# A helical minibinder against the strands and loops of LptE

The site on LptE, an LPS-assembly lipoprotein from Burkholderiales, posed a problem of mixed chemistry. Its strands carried small nonpolar side chains, an aromatic ring and basic residues, while the neighboring loops offered prolines and exposed backbone. An 85-residue minibinder had to cover the greasy parts without leaving polar groups stripped of water and unpaired.

Target sequence: MPGRRALMASLLAGAGLGACGFKLRGATELPFSRIALAGFAPHSPLAEELRRTLAHSAEVVASPAQAQVVLFALSDRRERSVVASTTAGQVRELTLRVRLEFKLATPGGRELIAPTELLLSRDMSYTETFALGKEYEEAQLMKAMQTDIVEQLMRRLAHVKGLAG

Starting binder: DDDDDADDPNSPAFKRRVRRALREMKARLRRGKAAGVKYKEEDDLVEPYEIVAKELGLSERQYGEFRYDFVMKYWDEFVDYEDDQ

In silico complex, binder last:
């Protein structure tokens, strides 16, 4: 099956290049210097992490009028659902979700990114663990999803067009 | 009129409901300022947003656009950070 060997070799070569993936995150350059964040839930952990991450590449300003772009959170939610339990009511499986809907615009209202939803979910099982840290496991999964969303946001922000005009 | 089905942000009905929400929000904040309320950051606007949304029965999408339009058009008129005197 010569075609399958060539495909596998191509995939392996691609995988080798991807082995430096962690370095790509550290090189996030943004096409703007000043950004305002608005619309996030009060004391949003996602907004706090996003603000810290943005600060490495841009100034986060308080007033939309002082910004070059405004990132507005149309929705910023965390969700927790029981998906399986025993007949005794013991939880066996949860689905955890982090959901952000956002858009990006100039202070004058020109839309740079149309309304976009970022949604991540993770399942959490109780059958495999005796750990006292179930509460910590849930928080860790939520944090990981939040960080992933922030990274997805940063990639979208890095590719914004129409601002430099 | 209750045009709950007009959840397209480009529709005239949607725009009318957002404009009404903005008018009600501005009126509410003016009354608050006259009564001595200080609006120093976005968190201070959460309760007013929610009251306006509830009174007008805004859909989730209308609520998002209402808050967006308020931030983009009226933020500097109502929010006073008091840090540069």
């Amino acid at each position: 099956m010569p075609g399958r060997r060539a495909l596998m070799a191509s995939l392996l070569a691609g995988a080798g290049l991807g082995a430096c993936g962690f370095k790509l995150r550290g090189a996030t350059e943004l096409p703007f210097s000043r950004i305002a964040l608005a619309g996030f839930a009060p004391h949003s952990p996602l907004a706090e992490e996003l603000r810290r991450t943005l600060a490495h590449s841009a100034e986060v300003v308080a007033s939309p009028a002082q910004a070059q772009v405004v990132l507005f959170a149309l929705s910023d939610r965390r969700e927790r659902s029981v998906v399986a339990s025993t007949t005794a009511g013991q939880v066996r499986e949860l689905t955890l979700r982090v959901r952000l809907e956002f858009k990006l615009a100039t202070p004058g209202g020109r839309e740079l990114i149309a309304p976009t939803e970022l949604l991540l979910s993770r399942d959490m099982s109780y059958t495999e663990t005796f750990a006292l840290g179930k509460e910590y496991e849930e928080a860790q999964l939520m944090k990981a999803m939040q960080t992933d969303i922030v990274e997805q946001l940063m990639r979208r922000l890095a590719h914004v067009k129409g601002l430099a005009g | 009129d209750d045009d709950d089905d007009a959840d397209d942000p480009n529709s005239p009905a949607f725009k009318r409901r957002v404009r009404r929400a903005l008018r009600e929000m501005k009126a509410r904040l003016r009354r608050g300022k006259a009564a001595g309320v200080k609006y120093k950051e976005e968190d201070d606007l959460v309760e007013p947003y929610e009251i306006v949304a509830k009174e007008l029965g805004l859909s989730e999408r209308q609520y998002g656009e209402f808050r967006y339009d308020f931030v983009m058009k009226y933020w500097d008129e109502f929010v006073d950070y008091e840090d540069d005197q």

All structures and outcomes here came from computation, and none was measured in an experiment.

In the starting model, the binder's helix 3 lay across the target's strands, with R67, Y68 and V71 around target F72. Helix 2 met the target loop containing G39 and P42. Each new design was built from the running best and compared with it.

## The strand face and its rim

The first design changed E to N at position 42 and E to D at position 65. Were the binder to take on both, the predicted result would be a loss of binding. Binder E42, in helix 2, had rested against target A38 and hydrogen-bonded to the G39 backbone, whereas N42 bonded to the backbone of target F40. In helix 3, D65 gave up the salt bridge from E65 to target K103 and only grazed target L74. Both replacements were shorter, so lost reach was a plausible cause, though their effects could not be separated.

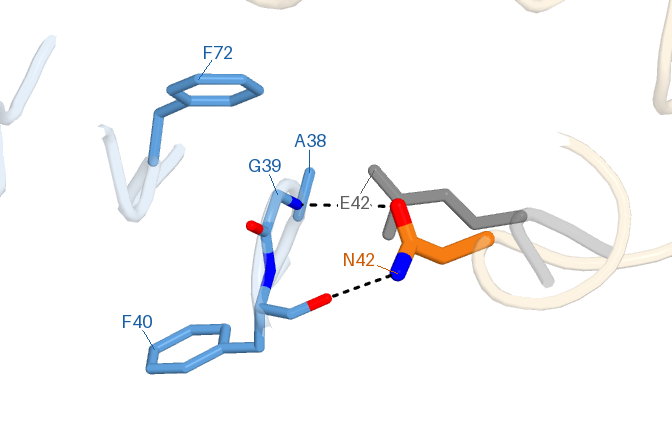
E to N at binder position 42 near target A38, G39, F40 and F72, with the old side chain gray, the new one orange and target residues blue. Throughout, dashed lines are the polar contacts of just the one model drawn; the text counts only contacts that most of the models share.

Next came R to Q at position 67, in helix 3. The models suggested that this might render the binder far less potent than the running best. Binder R67 had lain against target F72 while hydrogen-bonding to the backbone of target G39 and L74. Glutamine is shorter and lacks the broad guanidinium group that can donate in several directions. The variant could not be placed reliably, so its own contacts were unknown.

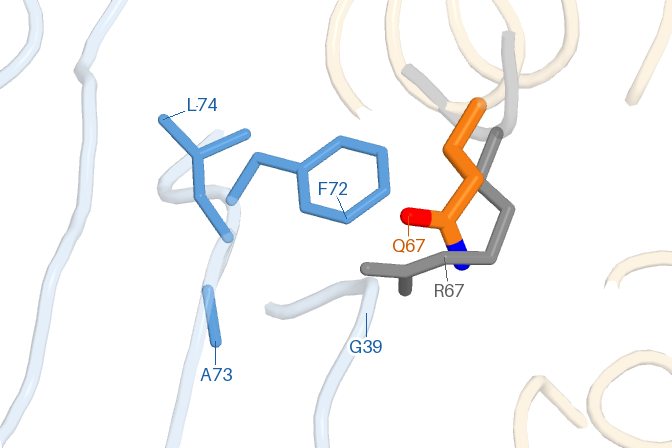
R to Q at binder position 67, with target G39, F72, A73 and L74.

The following design combined E to D at position 60 with Y to D at position 68, both in helix 3. Its predicted engagement of the target waned sharply. Binder E60 had formed a salt bridge with target R77, and Y68 had covered target F72 and K103. No trustworthy arrangement emerged for the variant. Putting a small carboxylate where a ring had lain seemed costly, but the shortened acid at 60 could also have contributed.

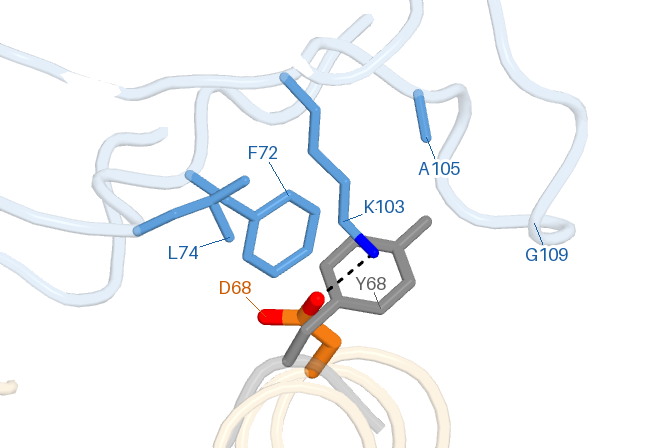
Y to D at binder position 68, with target F72, L74, K103 and A105.

## The patch beside target K103 and the binder's tail

A further substitution, Y to F at position 68, left predicted affinity about as it was. The ring kept its contacts with target F72 and K103 and added target A105, so the hydroxyl appeared dispensable. Elsewhere, binder Y81 in the C-terminal loop lost both its packing against target A62 and its hydrogen bond to that residue's backbone. Gain and loss may have offset each other, and the substitution was not kept.

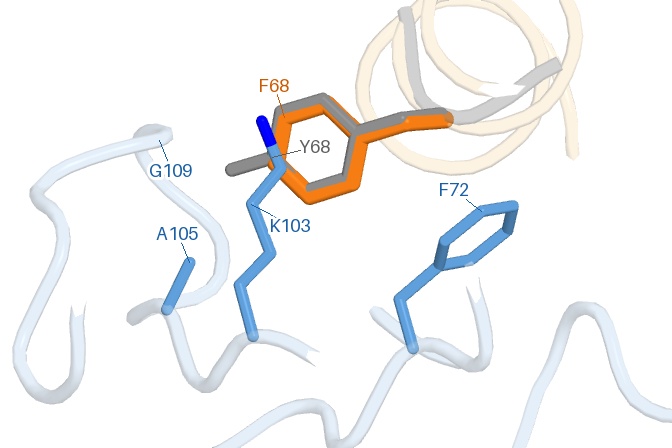
Y to F at binder position 68, with target F72, K103 and A105.

Y to F at position 68 was then paired with Y to T at position 81. In terms of modelled binding, the pair made the binder superior to the running best. F68 again met target F72, K103 and A105. T81 only brushed target A62, while binder W75 gained contact with target S63. Since F68 alone had been neutral, the threonine made the difference in this background. Perhaps a smaller tail residue let the end of helix 3 settle, though the contacts did not establish that. Both substitutions were carried forward.

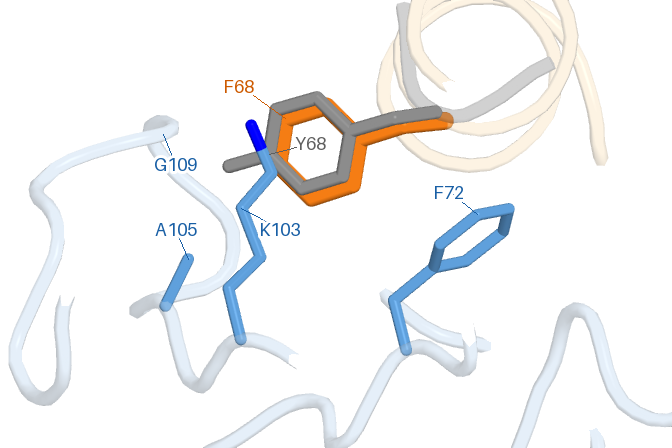
Y to F at binder position 68 in the design also carrying T81, with target F72, K103 and A105.

## Around target G39, F72 and L74

The next design changed R to N at position 67. With it, the expected result was a large loss of binding, and the binder found no dependable position on the target. Asparagine can donate hydrogen bonds, but it was probably too short to span target G39 and L74 while covering F72 as arginine had.

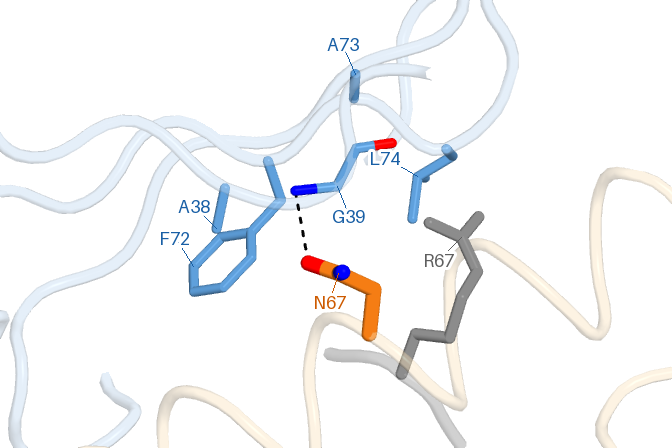
R to N at binder position 67, with target G39, F72 and L74.

Then V to F at position 46, in helix 2, was combined with F to D at position 68. The prediction was for a binder much less potent than the running best. F46 touched target P42, as valine had. D68 still met target F72 and formed a salt bridge with K103, but no longer reached A105. Binder R67 lost its contact with target F72 and its bond to the L74 backbone, while binder M72 picked up target F72 and binder W75 picked up target A62. The helix seemed to have shifted, and the new salt bridge did not rescue it. Neither substitution could be blamed alone.

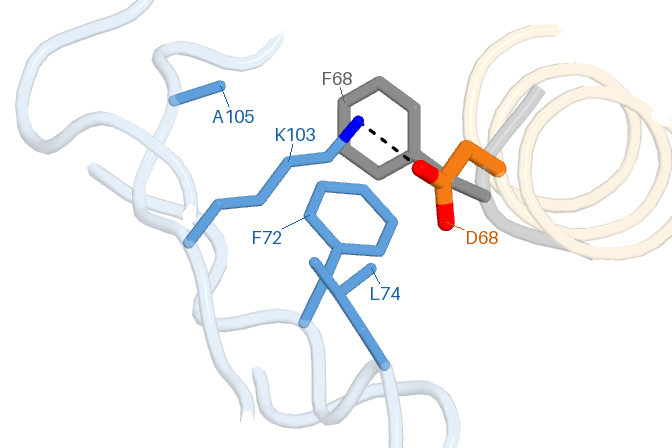
F to D at binder position 68, with target F72, L74, K103 and A105.

With R to S at position 67, computed engagement of the target fell steeply. The model gave no reliable placement. Serine's small hydroxyl presumably could neither reach the target backbone that arginine had bonded nor replace its cover over target F72.

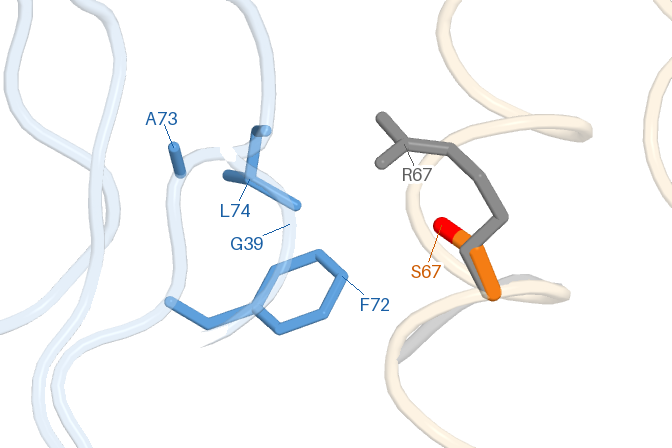
R to S at binder position 67, with the variant laid onto the earlier design's pose near target G39, F72 and L74.

Another substitution there, R to D at position 67, greatly weakened predicted affinity. Again the binding arrangement was uncertain. Arginine had most likely been donating to the backbone carbonyls of target G39 and L74, and a short carboxylate would have offered them no donor and an unfavorable charge.

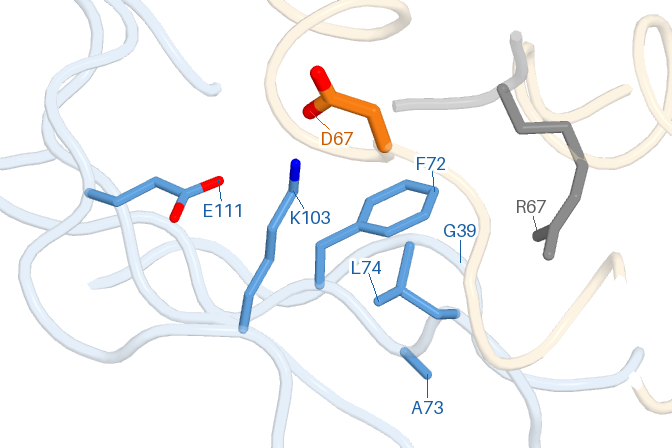
R to D at binder position 67, with the variant laid onto the earlier design's pose near target G39, F72, L74 and K103.

## Between the strands and target P64

The next substitution was V to Y at position 71, in helix 3. For target binding, the models placed it above the running best. Valine had touched target A38 and F72. Tyrosine kept those contacts, extended to target P64 and V70, and hydrogen-bonded to the backbone of target A62. The ring apparently filled nonpolar space that valine had left open, with a polar partner waiting at its far end. Y71 was carried forward.

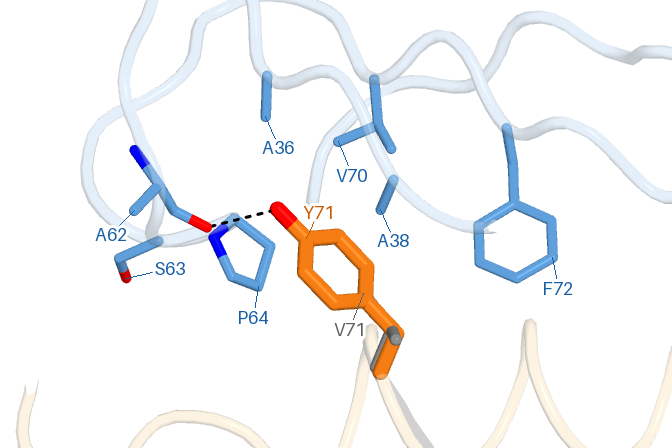
V to Y at binder position 71, with target A38, A62, P64, V70 and F72.

## The margins at target R77 and P42

Were the binder to take on E to S at position 60, the computed result would be essentially no change in binding. The salt bridge to target R77 disappeared, and serine made no lasting contact. That ion pair was probably worth little, as is common where water competes for both charges. E60 stayed.

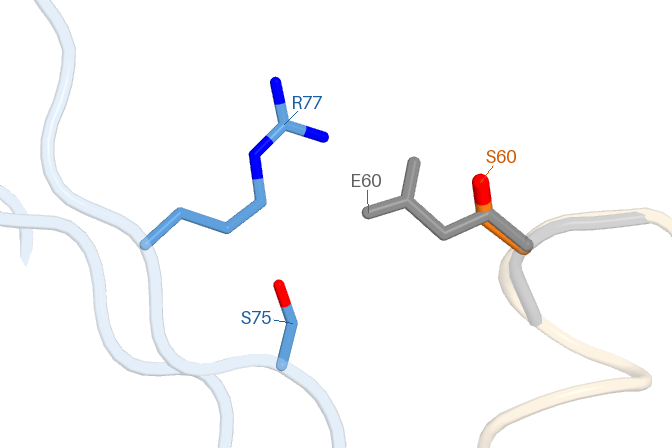
E to S at binder position 60, with target S75 and R77.

D to E at position 43, in helix 2, was predicted to leave the binder about as potent as the running best. Either acid leaned against target P42. The extra methylene preserved the charge and found no new partner, so D43 was retained.

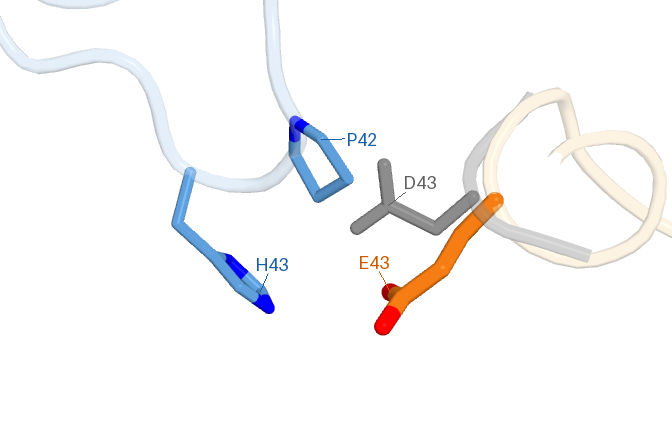
D to E at binder position 43, with target P42 and H43.

## Helix 3 across the target's strands

The next design joined R to K at position 67 with Y to H at position 71. Its modelled engagement of the target dropped markedly. K67 still lay against target F72 but made neither of arginine's backbone bonds. H71 retained target A38, P64 and F72, losing V70 and the bond to A62. Positive charge and a ring were both preserved, which suggested that reach and donor geometry mattered, although the loss could not be divided between the positions.

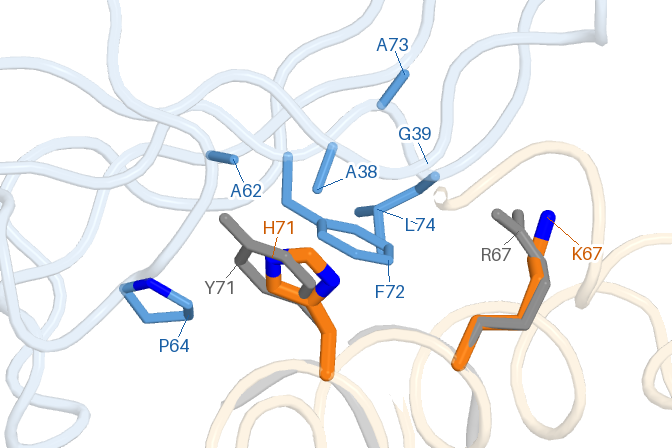
Y to H at binder position 71 and R to K at position 67, with target A38, G39, A62, P64, F72 and L74.

On its own, R to E at position 67 severely weakened predicted affinity. Glutamate kept contact with target F72, but the hydrogen bonds to the G39 and L74 backbone were gone. As with lysine, touching the ring seemed insufficient, and here the reversed charge may have added to the cost.

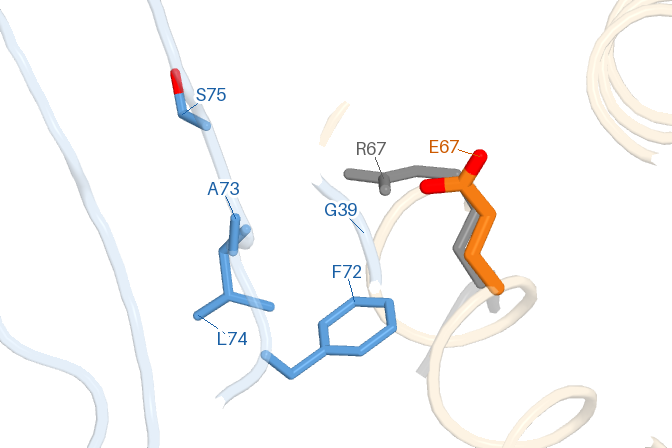
R to E at binder position 67, with target G39, F72 and L74.

M to L at position 72, also in helix 3, put the binder on par with the running best in computed binding. Leucine met target V70 and P107 just as methionine had, and binder Y71 gained a contact with target A36 to no evident benefit. Either nonpolar side chain appeared adequate, and M72 remained.

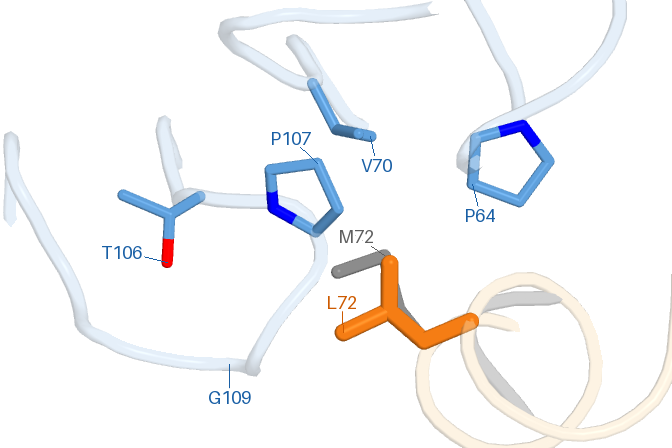
M to L at binder position 72, with target V70 and P107.

R to Y at position 28, in helix 1, was then combined with F to L at position 68. Together they were expected to bring a loss of binding. Neither residue at 28 had a persistent target contact. L68 kept target F72 and K103 but lost A105, and the salt bridge from binder E65 to target K103 disappeared. Leucine probably covered this patch less well than a ring, though an indirect effect of Y28 could not be excluded.

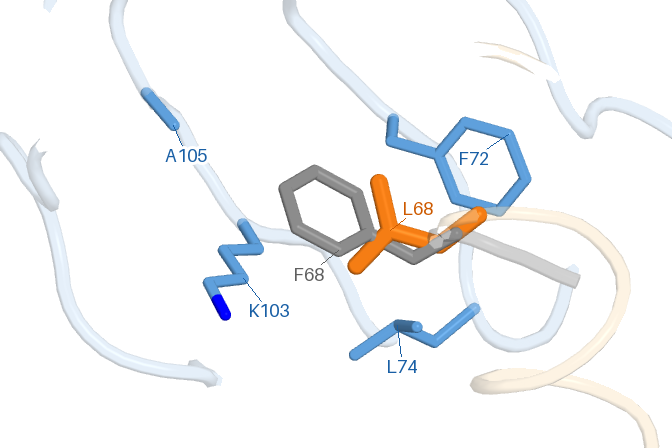
F to L at binder position 68, with target F72, L74, K103 and A105.

## The interface as a whole

The overall best design carried Y to F at position 68, V to Y at position 71 and Y to T at position 81. It was predicted to bind far better than the start, with a confidently modelled interface.

Final binder: DDDDDADDPNSPAFKRRVRRALREMKARLRRGKAAGVKYKEEDDLVEPYEIVAKELGLSERQYGEFRFDFYMKYWDEFVDTEDDQ

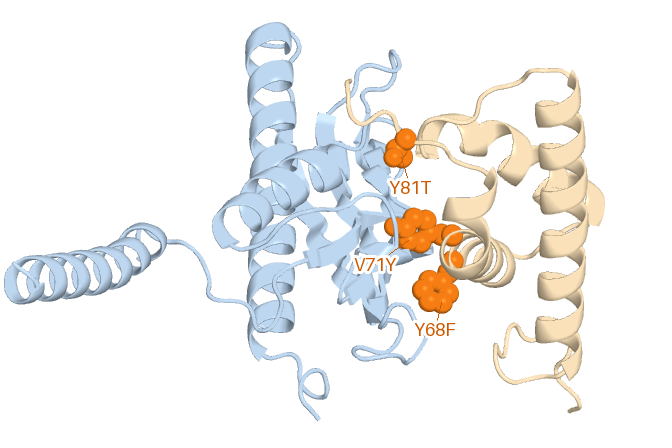
The whole final complex, with the target pale blue, the binder pale orange and the side chains that differ from the start as orange spheres.

The predictions favored an interface centered on helix 3 and target F72. Binder position 67 called for arginine, which covered that ring while bonding to the backbone of target G39 and L74; every design that replaced it fared far worse. Position 68 favored an aromatic ring over target F72 and K103, and position 71 favored tyrosine, reaching target P64, V70 and the A62 backbone. Alongside F68, threonine was preferred to tyrosine at 81.

Elsewhere the models were more tolerant, accepting methionine or leucine at 72, either acid at 43, and serine at 60. They argued against replacing R67, even with lysine, and against shortening E42 and E65 together. Aspartate or leucine at 68 also looked best avoided, although each was seen only with a second substitution.